Researcher: The target is a DUF1845 domain-containing protein from Legionellaceae: MKAEITLNLRTREVYKLFERKISGDRLFIDVILHKMNIAIGQSRKPNPMALKMLSEMEQQLNSLTNAFASEIRRFEELLAKKKEFKGKQINFVMQFHPKIIVCNPLSIKLAELIEIYDQLIATLKLLRLAGCFETDQAYFIHMKQKQKLTNQSLSRIILG

The starting minibinder is: SEETEKAFDETVAYFREKRPKIFREAMKGEYDSRKEVVLAIRARLKERLVKILVKFADEDDDDEDDEELNVSDEQLSEMLAELAFLNSLLRSQ

Computed backbone of the complex, before any changes:
Amino acid sequence: MKAEITLNLRTREVYKLFERKISGDRLFIDVILHKMNIAIGQSRKPNPMALKMLSEMEQQLNSLTNAFASEIRRFEELLAKKKEFKGKQINFVMQFHPKIIVCNPLSIKLAELIEIYDQLIATLKLLRLAGCFETDQAYFIHMKQKQKLTNQSLSRIILG
Amino acid sequence: SEETEKAFDETVAYFREKRPKIFREAMKGEYDSRKEVVLAIRARLKERLVKILVKFADEDDDDEDDEELNVSDEQLSEMLAELAFLNSLLRSQ
Repeated sequence: MKAEITLNLRTREVYKLFERKISGDRLFIDVILHKMNIAIGQSRKPNPMALKMLSEMEQQLNSLTNAFASEIRRFEELLAKKKEFKGKQINFVMQFHPKIIVCNPLSIKLAELIEIYDQLIATLKLLRLAGCFETDQAYFIHMKQKQKLTNQSLSRIILG
Repeated sequence: SEETEKAFDETVAYFREKRPKIFREAMKGEYDSRKEVVLAIRARLKERLVKILVKFADEDDDDEDDEELNVSDEQLSEMLAELAFLNSLLRSQ
């Protein structure tokens, strides 16, 4: 049985995950979902290795989601203090609606991570507009760090 | 089994020749079995592959002086196949 989640993303940077290919023209996101399905299937015949693999995938997703959620809360508190945005509605021009085929709890957690990552990147962009970064270089360091952390975690899932 | 141990030995020999830097890093440890040696090689191959995949997603070179991260699509595909082989071998235990 297959189900589908449509994500609502506001940032190009996060949407790139859906355009990224790994060797042989395979989409990065499809490889991740395939590895998750394999891990779930192997855990039905429980052995220490299959259960460890599943636990590590879940730990990667949960750890990063929690870290990003925590940073979002901190940054939104900073943003709420900025008078420049008082009484103004800031809308992102770009909207992206990628789809994820979901058939297990890990794929749902992946969708949640991607949405939280998008929210964090969107929040960083608002902080930049509000003048909350000392330099543009400081803004780009934050952006790159989050991209690197996300790609590291997802790559570890792919590599099993 | 004898067949399993032979497969481990052949795998170690393959990586010694094909991936000498990964092999040397893996051999810095002490291991009680051929299986543990193969596990160490897999761990180093994984670490290298993570860095390669992060580099391919990133327009900046975070490890710009490490030439082993500059791999072709064919080389990347070959390394991924090697990891899959190691996973299959180790799953049979």

Modeller: All structures and effects of sequence changes here are inferred from predictions, not measured.

Researcher: What does L83I do in the binder's fourth helix?

Modeller: It gives a far better predicted binder and becomes the baseline. Leucine rested against target L159, which isoleucine only grazes. In helix 3, binder R42 gains a hydrogen bond to target G160's backbone, and binder K46 and V50 reach target R156, with V50 leaving L159. The benefit may therefore be indirect.

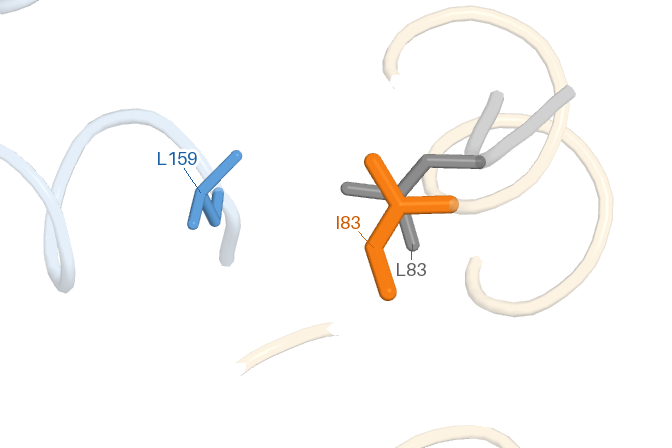
L83I beside target L159, with the old side chain gray, the new one orange and target residues blue. Only one of the repeated predictions is pictured each time, with dashes for its possible hydrogen bonds; a bond that most other predictions lack is treated as absent in the text.

Researcher: And L49K, in helix 3?

Modeller: That comes out far behind in the prediction. Binder L49 lay against target L159, and with lysine the complex cannot be placed reliably. A charge probably suits this nonpolar contact badly.

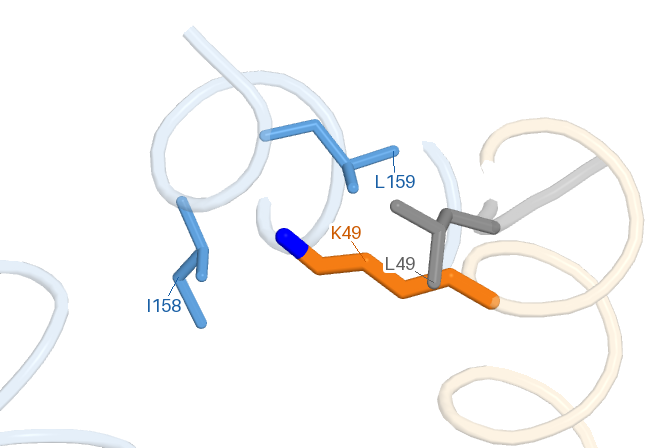
L49K with target I158 and L159.

Researcher: What about E47W/D60K/L90N?

Modeller: It is a poorer predicted binder. Binder loop residue 60 trades its salt bridge with target K144 for a backbone hydrogen bond, and binder N90 loses leucine's contact with target M49. Binder R91 also loses its bonds to target Q42 and N47. Binder position 47 has no stable contact either way, but the substitutions' effects cannot be separated.

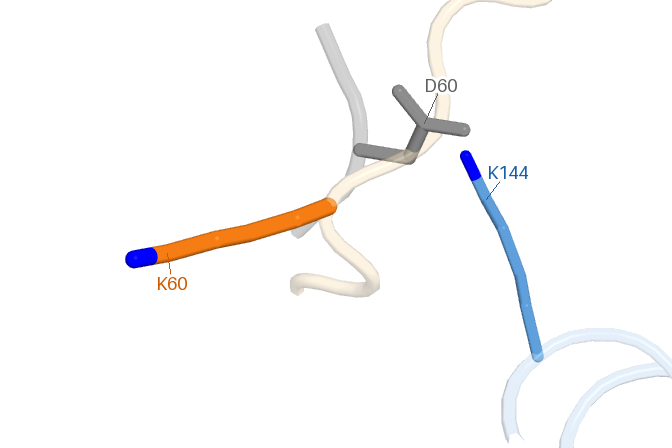
D60K with target K144.

Researcher: How does I83Q fare?

Modeller: It comes out ahead in the prediction, so Q83 enters the baseline. Where isoleucine skimmed target L159, glutamine lies against it and hydrogen-bonds to its backbone. The amide offers a bond that isoleucine's side chain cannot make, a plausible source of the gain.

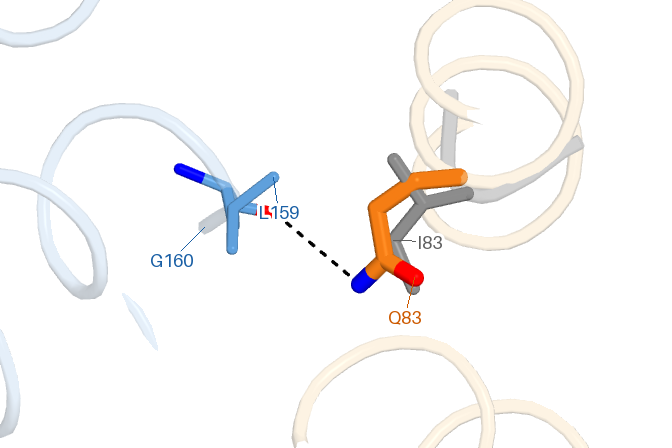
I83Q with target L159 and G160.

Researcher: What happens with L49I/E59Y/L90W?

Modeller: The prediction puts it far behind. Binder I49 and W90 still meet target L159 and M49 respectively, and binder Y59 adds contacts with target Q147 and N151. However, binder L39, L53 and A57 lose touch with target M49, L159 and N151 respectively. The new shapes may unsettle the surrounding fit.

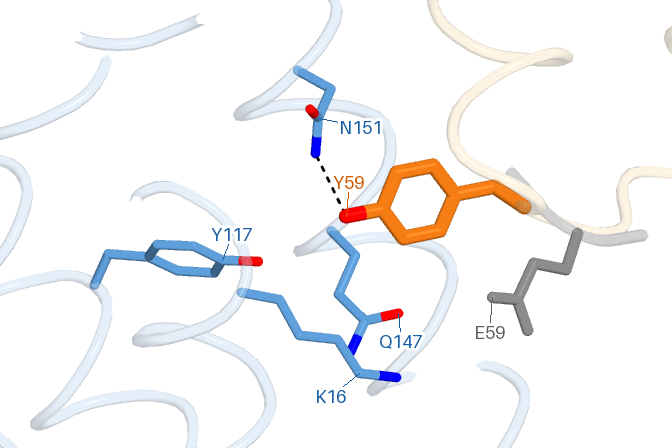
E59Y with target K16, Y117, Q147 and N151.

Researcher: And L53E, in helix 3?

Modeller: A far poorer predicted binder results, with no dependable bound arrangement. Binder L53 nestled among target I22, S155 and L159, its backbone bonded to target R20. Burying a carboxylate in that largely nonpolar patch is probably costly.

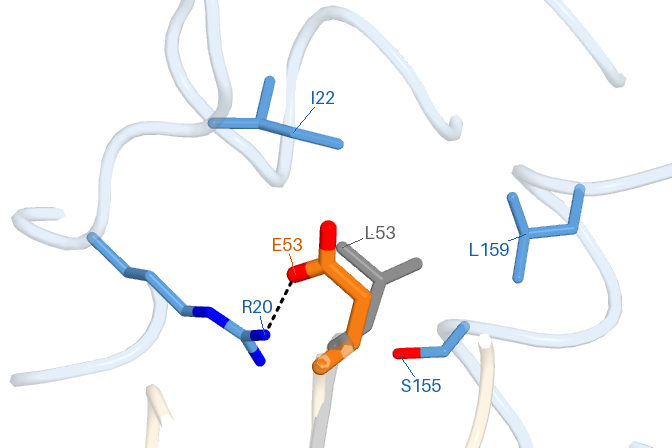
L53E with target R20, I22, S155 and L159.

Researcher: How does the round with R42K/D58A/R91L go?

Modeller: This is a better predicted binder, and all three substitutions join the baseline. Binder K42 keeps the bond to target G160, while binder A58 gives up a salt bridge with target K144. Binder L91 loses arginine's contacts with target Q42, keeps its backbone bond to target N47, and covers target M49 as well as A50 and M53. Leucine seems suited to that greasy patch, though this round does not isolate it.

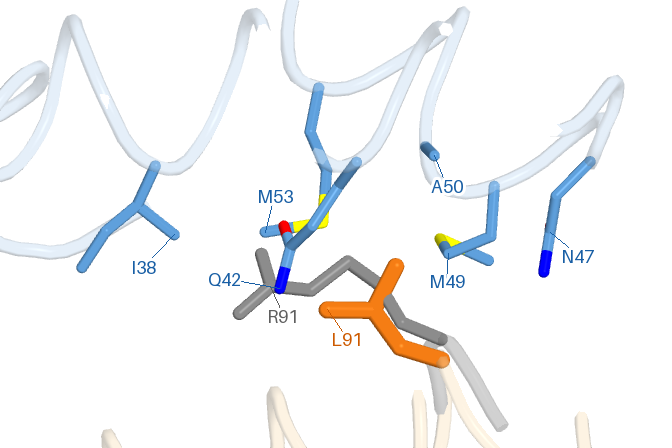
R91L with target I38, Q42, N47, M49, A50 and M53.

Researcher: What about A57G/N87M/L91R?

Modeller: It falls far behind in the prediction. Binder G57 loses alanine's contacts with target R20 and N151, binder M87 loses asparagine's bond to target L159's backbone, and binder R91 leaves the greasy patch, only brushing target Q42. Binder K42's bond to target G160 also goes. Any of these losses could matter.

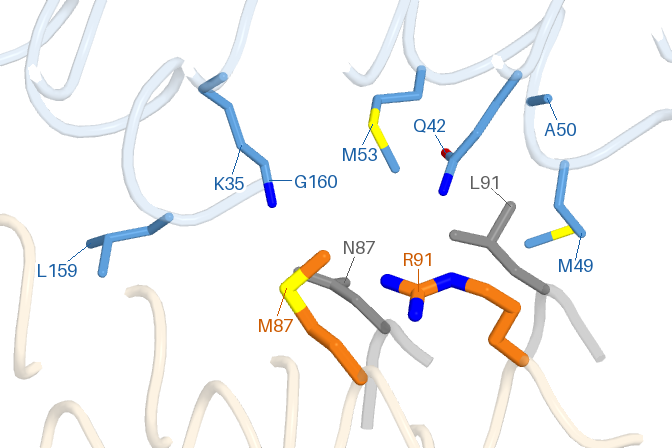
L91R and N87M with target Q42, M49, A50, M53, L159 and neighbours.

Researcher: And V50Q/V54Q/Q83W?

Modeller: That is a much poorer predicted binder. Both binder valines touched target Q152, V54 also met target N151, and binder Q83 bonded to target L159. The variant has no trustworthy placement, so crowding by larger side chains and loss of the Q83 amide are only possible explanations.

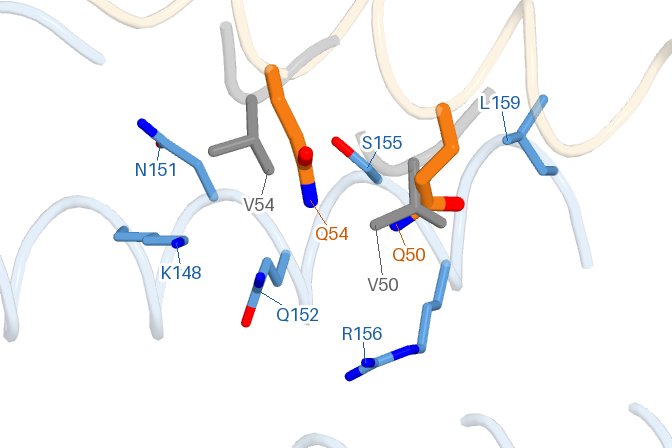
V50Q and V54Q with target K148, N151, Q152, S155, R156 and L159.

Researcher: What does K42E/S77H/L90Y do?

Modeller: In the prediction it comes out far behind. Binder H77 retains serine's bond to target S23, and binder Y90 meets target M49 more fully than leucine did. But binder E42 loses the bond to target G160, while binder K46 and N87 slip off target R156 and M53 respectively, which may outweigh that added contact.

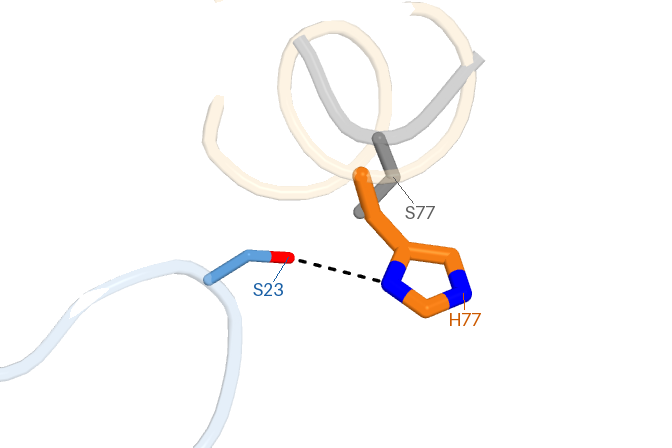
S77H with target S23.

Researcher: How about A57D, in helix 3?

Modeller: It makes a far poorer predicted binder. Alanine sat against target R20 and N151, with a backbone bond to target Q147. Aspartate forms a salt bridge with R20 and hydrogen bonds with Q147 and N151, so the contacts do not explain the drop. Perhaps stripping water from a charge costs more than those bonds repay.

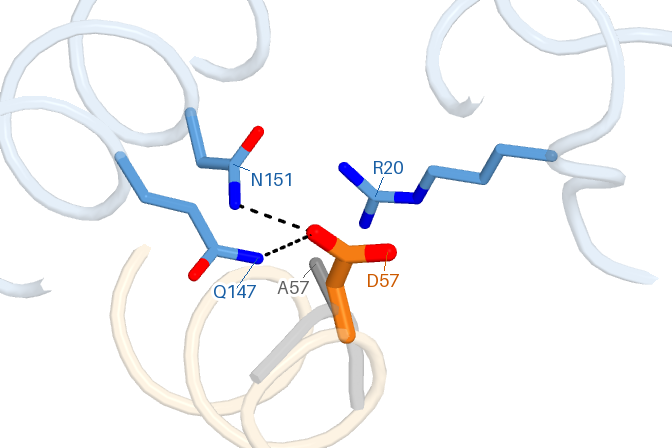
A57D with target R20, Q147 and N151.

Researcher: And K42E alone?

Modeller: It comes out behind in the prediction. Glutamate merely grazes target G160, where lysine donated a hydrogen bond, and binder K46 and N87 lose the same contacts as before. G160 ends the modelled target chain, so its carboxylate may favor a positive partner. The larger drop with K42E/S77H/L90Y suggests that one or both companion substitutions added harm.

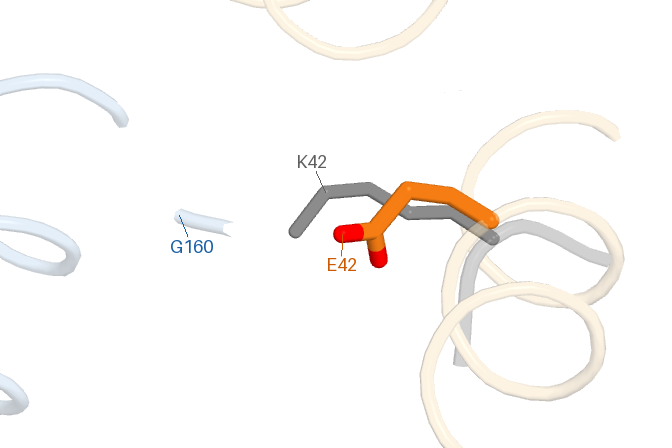
K42E with target G160.

Researcher: What about K46L, a helical turn along?

Modeller: The predicted binder is poorer. Leucine keeps contact with target L159 but loses lysine's contact with target R156 and its bond to target G160. Again, the chain end seems to prefer a positive hydrogen-bond donor.

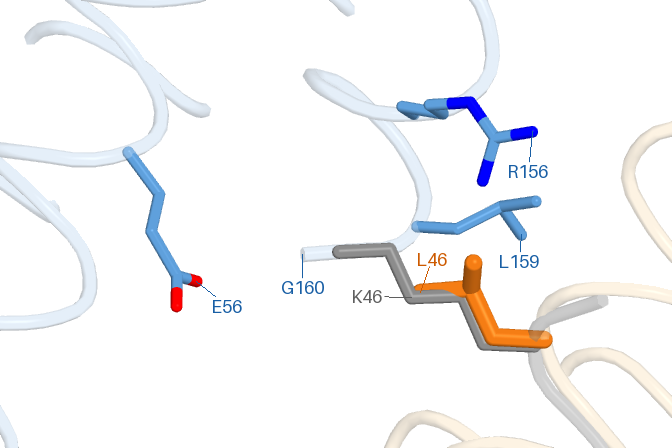
K46L with target E56, R156, L159 and G160.

Researcher: How does V54T compare?

Modeller: It lands behind the baseline in the prediction. Valine lay against target N151 and Q152, whereas threonine meets target K148 and Q152. They are similar in size, so exchanging a methyl for a hydroxyl probably spoils a snug nonpolar fit.

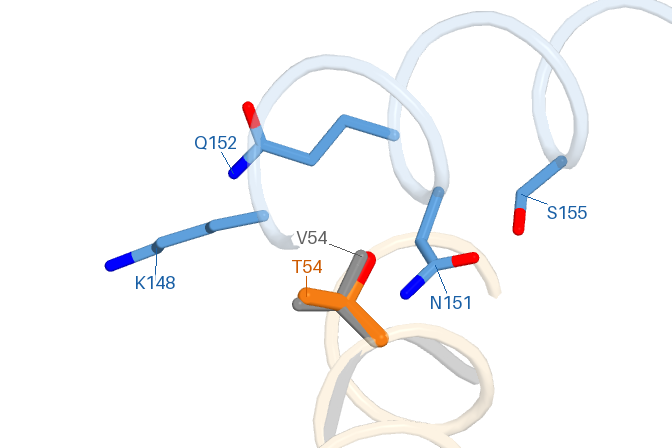
V54T with target K148, N151, Q152 and S155.

Researcher: And L49Q/L91Q/Q93F?

Modeller: That yields a much poorer predicted binder, in a shifted position. Binder Q49 still touches target L159, but binder Q91 loses target A50 and M53, and binder position 93 remains without a stable partner. Despite some new contacts, binder K42, K46 and Q83 all lose their bonds to the target's terminal backbone. Making both leucines polar may loosen the anchoring.

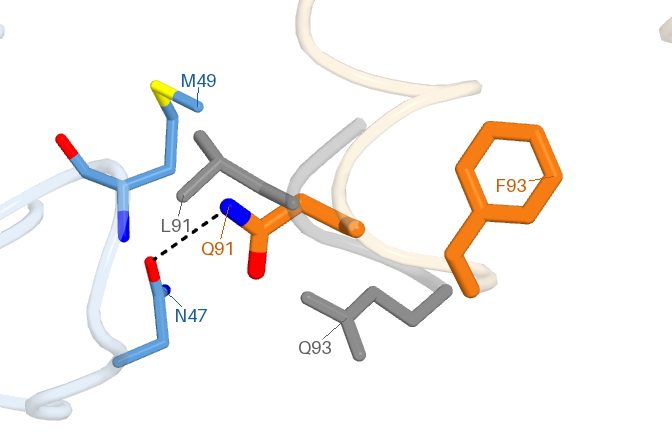
L49Q/L91Q/Q93F at binder positions 91 and 93, with target N47 and M49 and the old binder laid onto the new pose.

Researcher: What happens with K35L/V54E/D60F?

Modeller: The prediction places it behind. Binder position 35 loses a faint contact with target M49. Binder E54 moves from target N151 to K148 and bonds to target Q152, while binder F60 newly meets target Q147 and K148. As with V54T, polarity at 54 may be unwelcome, though the other substitutions could contribute.

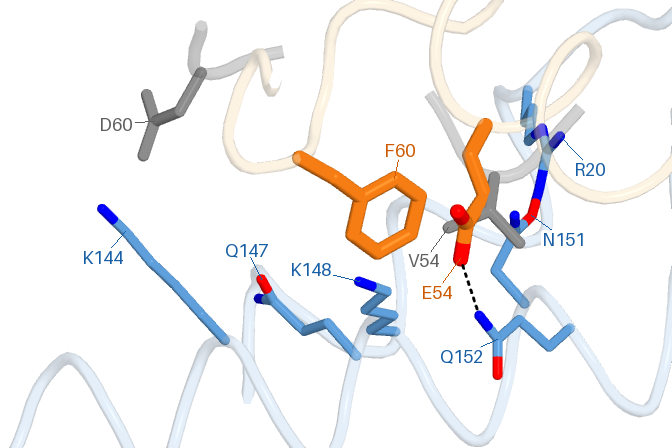
V54E and D60F with target R20, K144, Q147, K148, N151 and Q152.

Researcher: And L91F, in helix 4?

Modeller: It is a poorer predicted binder. Phenylalanine keeps target M49 and A50 and reaches target Q42, but loses target M53 and the backbone bond to target N47. Binder N87 also leaves M53, suggesting that the ring fits this patch less well than leucine.

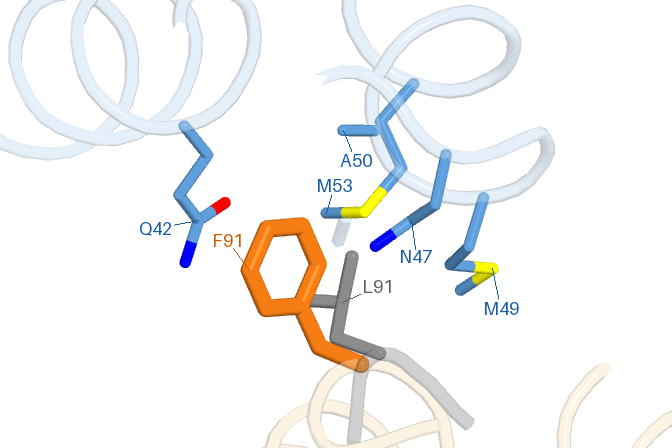
L91F with target Q42, N47, M49, A50 and M53.

Researcher: Which design ranks highest overall?

Modeller: The one carrying R42K/D58A/L83Q/R91L relative to the start, a far better predicted binder with a confidently modelled interface: SEETEKAFDETVAYFREKRPKIFREAMKGEYDSRKEVVLAIKARLKERLVKILVKFAAEDDDDEDDEELNVSDEQLSEMLAEQAFLNSLLLSQ

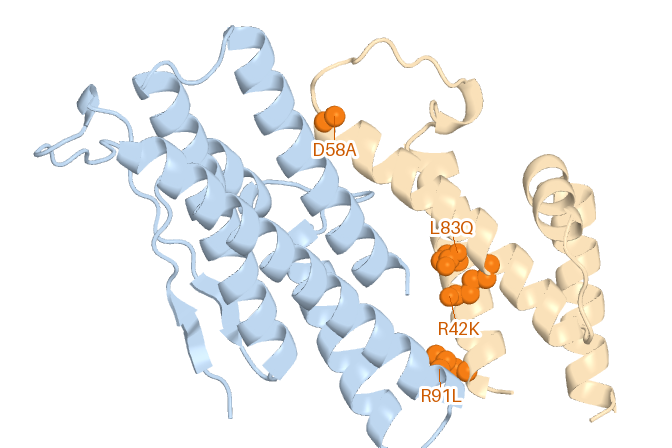
The final complex, with the target pale blue, the binder pale orange and side chains differing from the start as orange spheres.

Researcher: What does this target want from a binder?

Modeller: The predictions favor a grip on its chain end from helices 3 and 4. Binder L49 and L53 supply nonpolar surface for target L159, binder Q83 and N87 offer amides to its backbone, and positive side chains at binder 42 and 46 bond to target G160. They also favor compact nonpolar residues near target N151, namely binder V54 and A57, and leucine at binder 91 against target M49, A50 and M53.

On the binder, they disfavor lysine at 49, acids at 42, 53 or 57, leucine at 46, polarity at 54 and phenylalanine at 91. Extra contacts alone do not ensure a better predicted binder.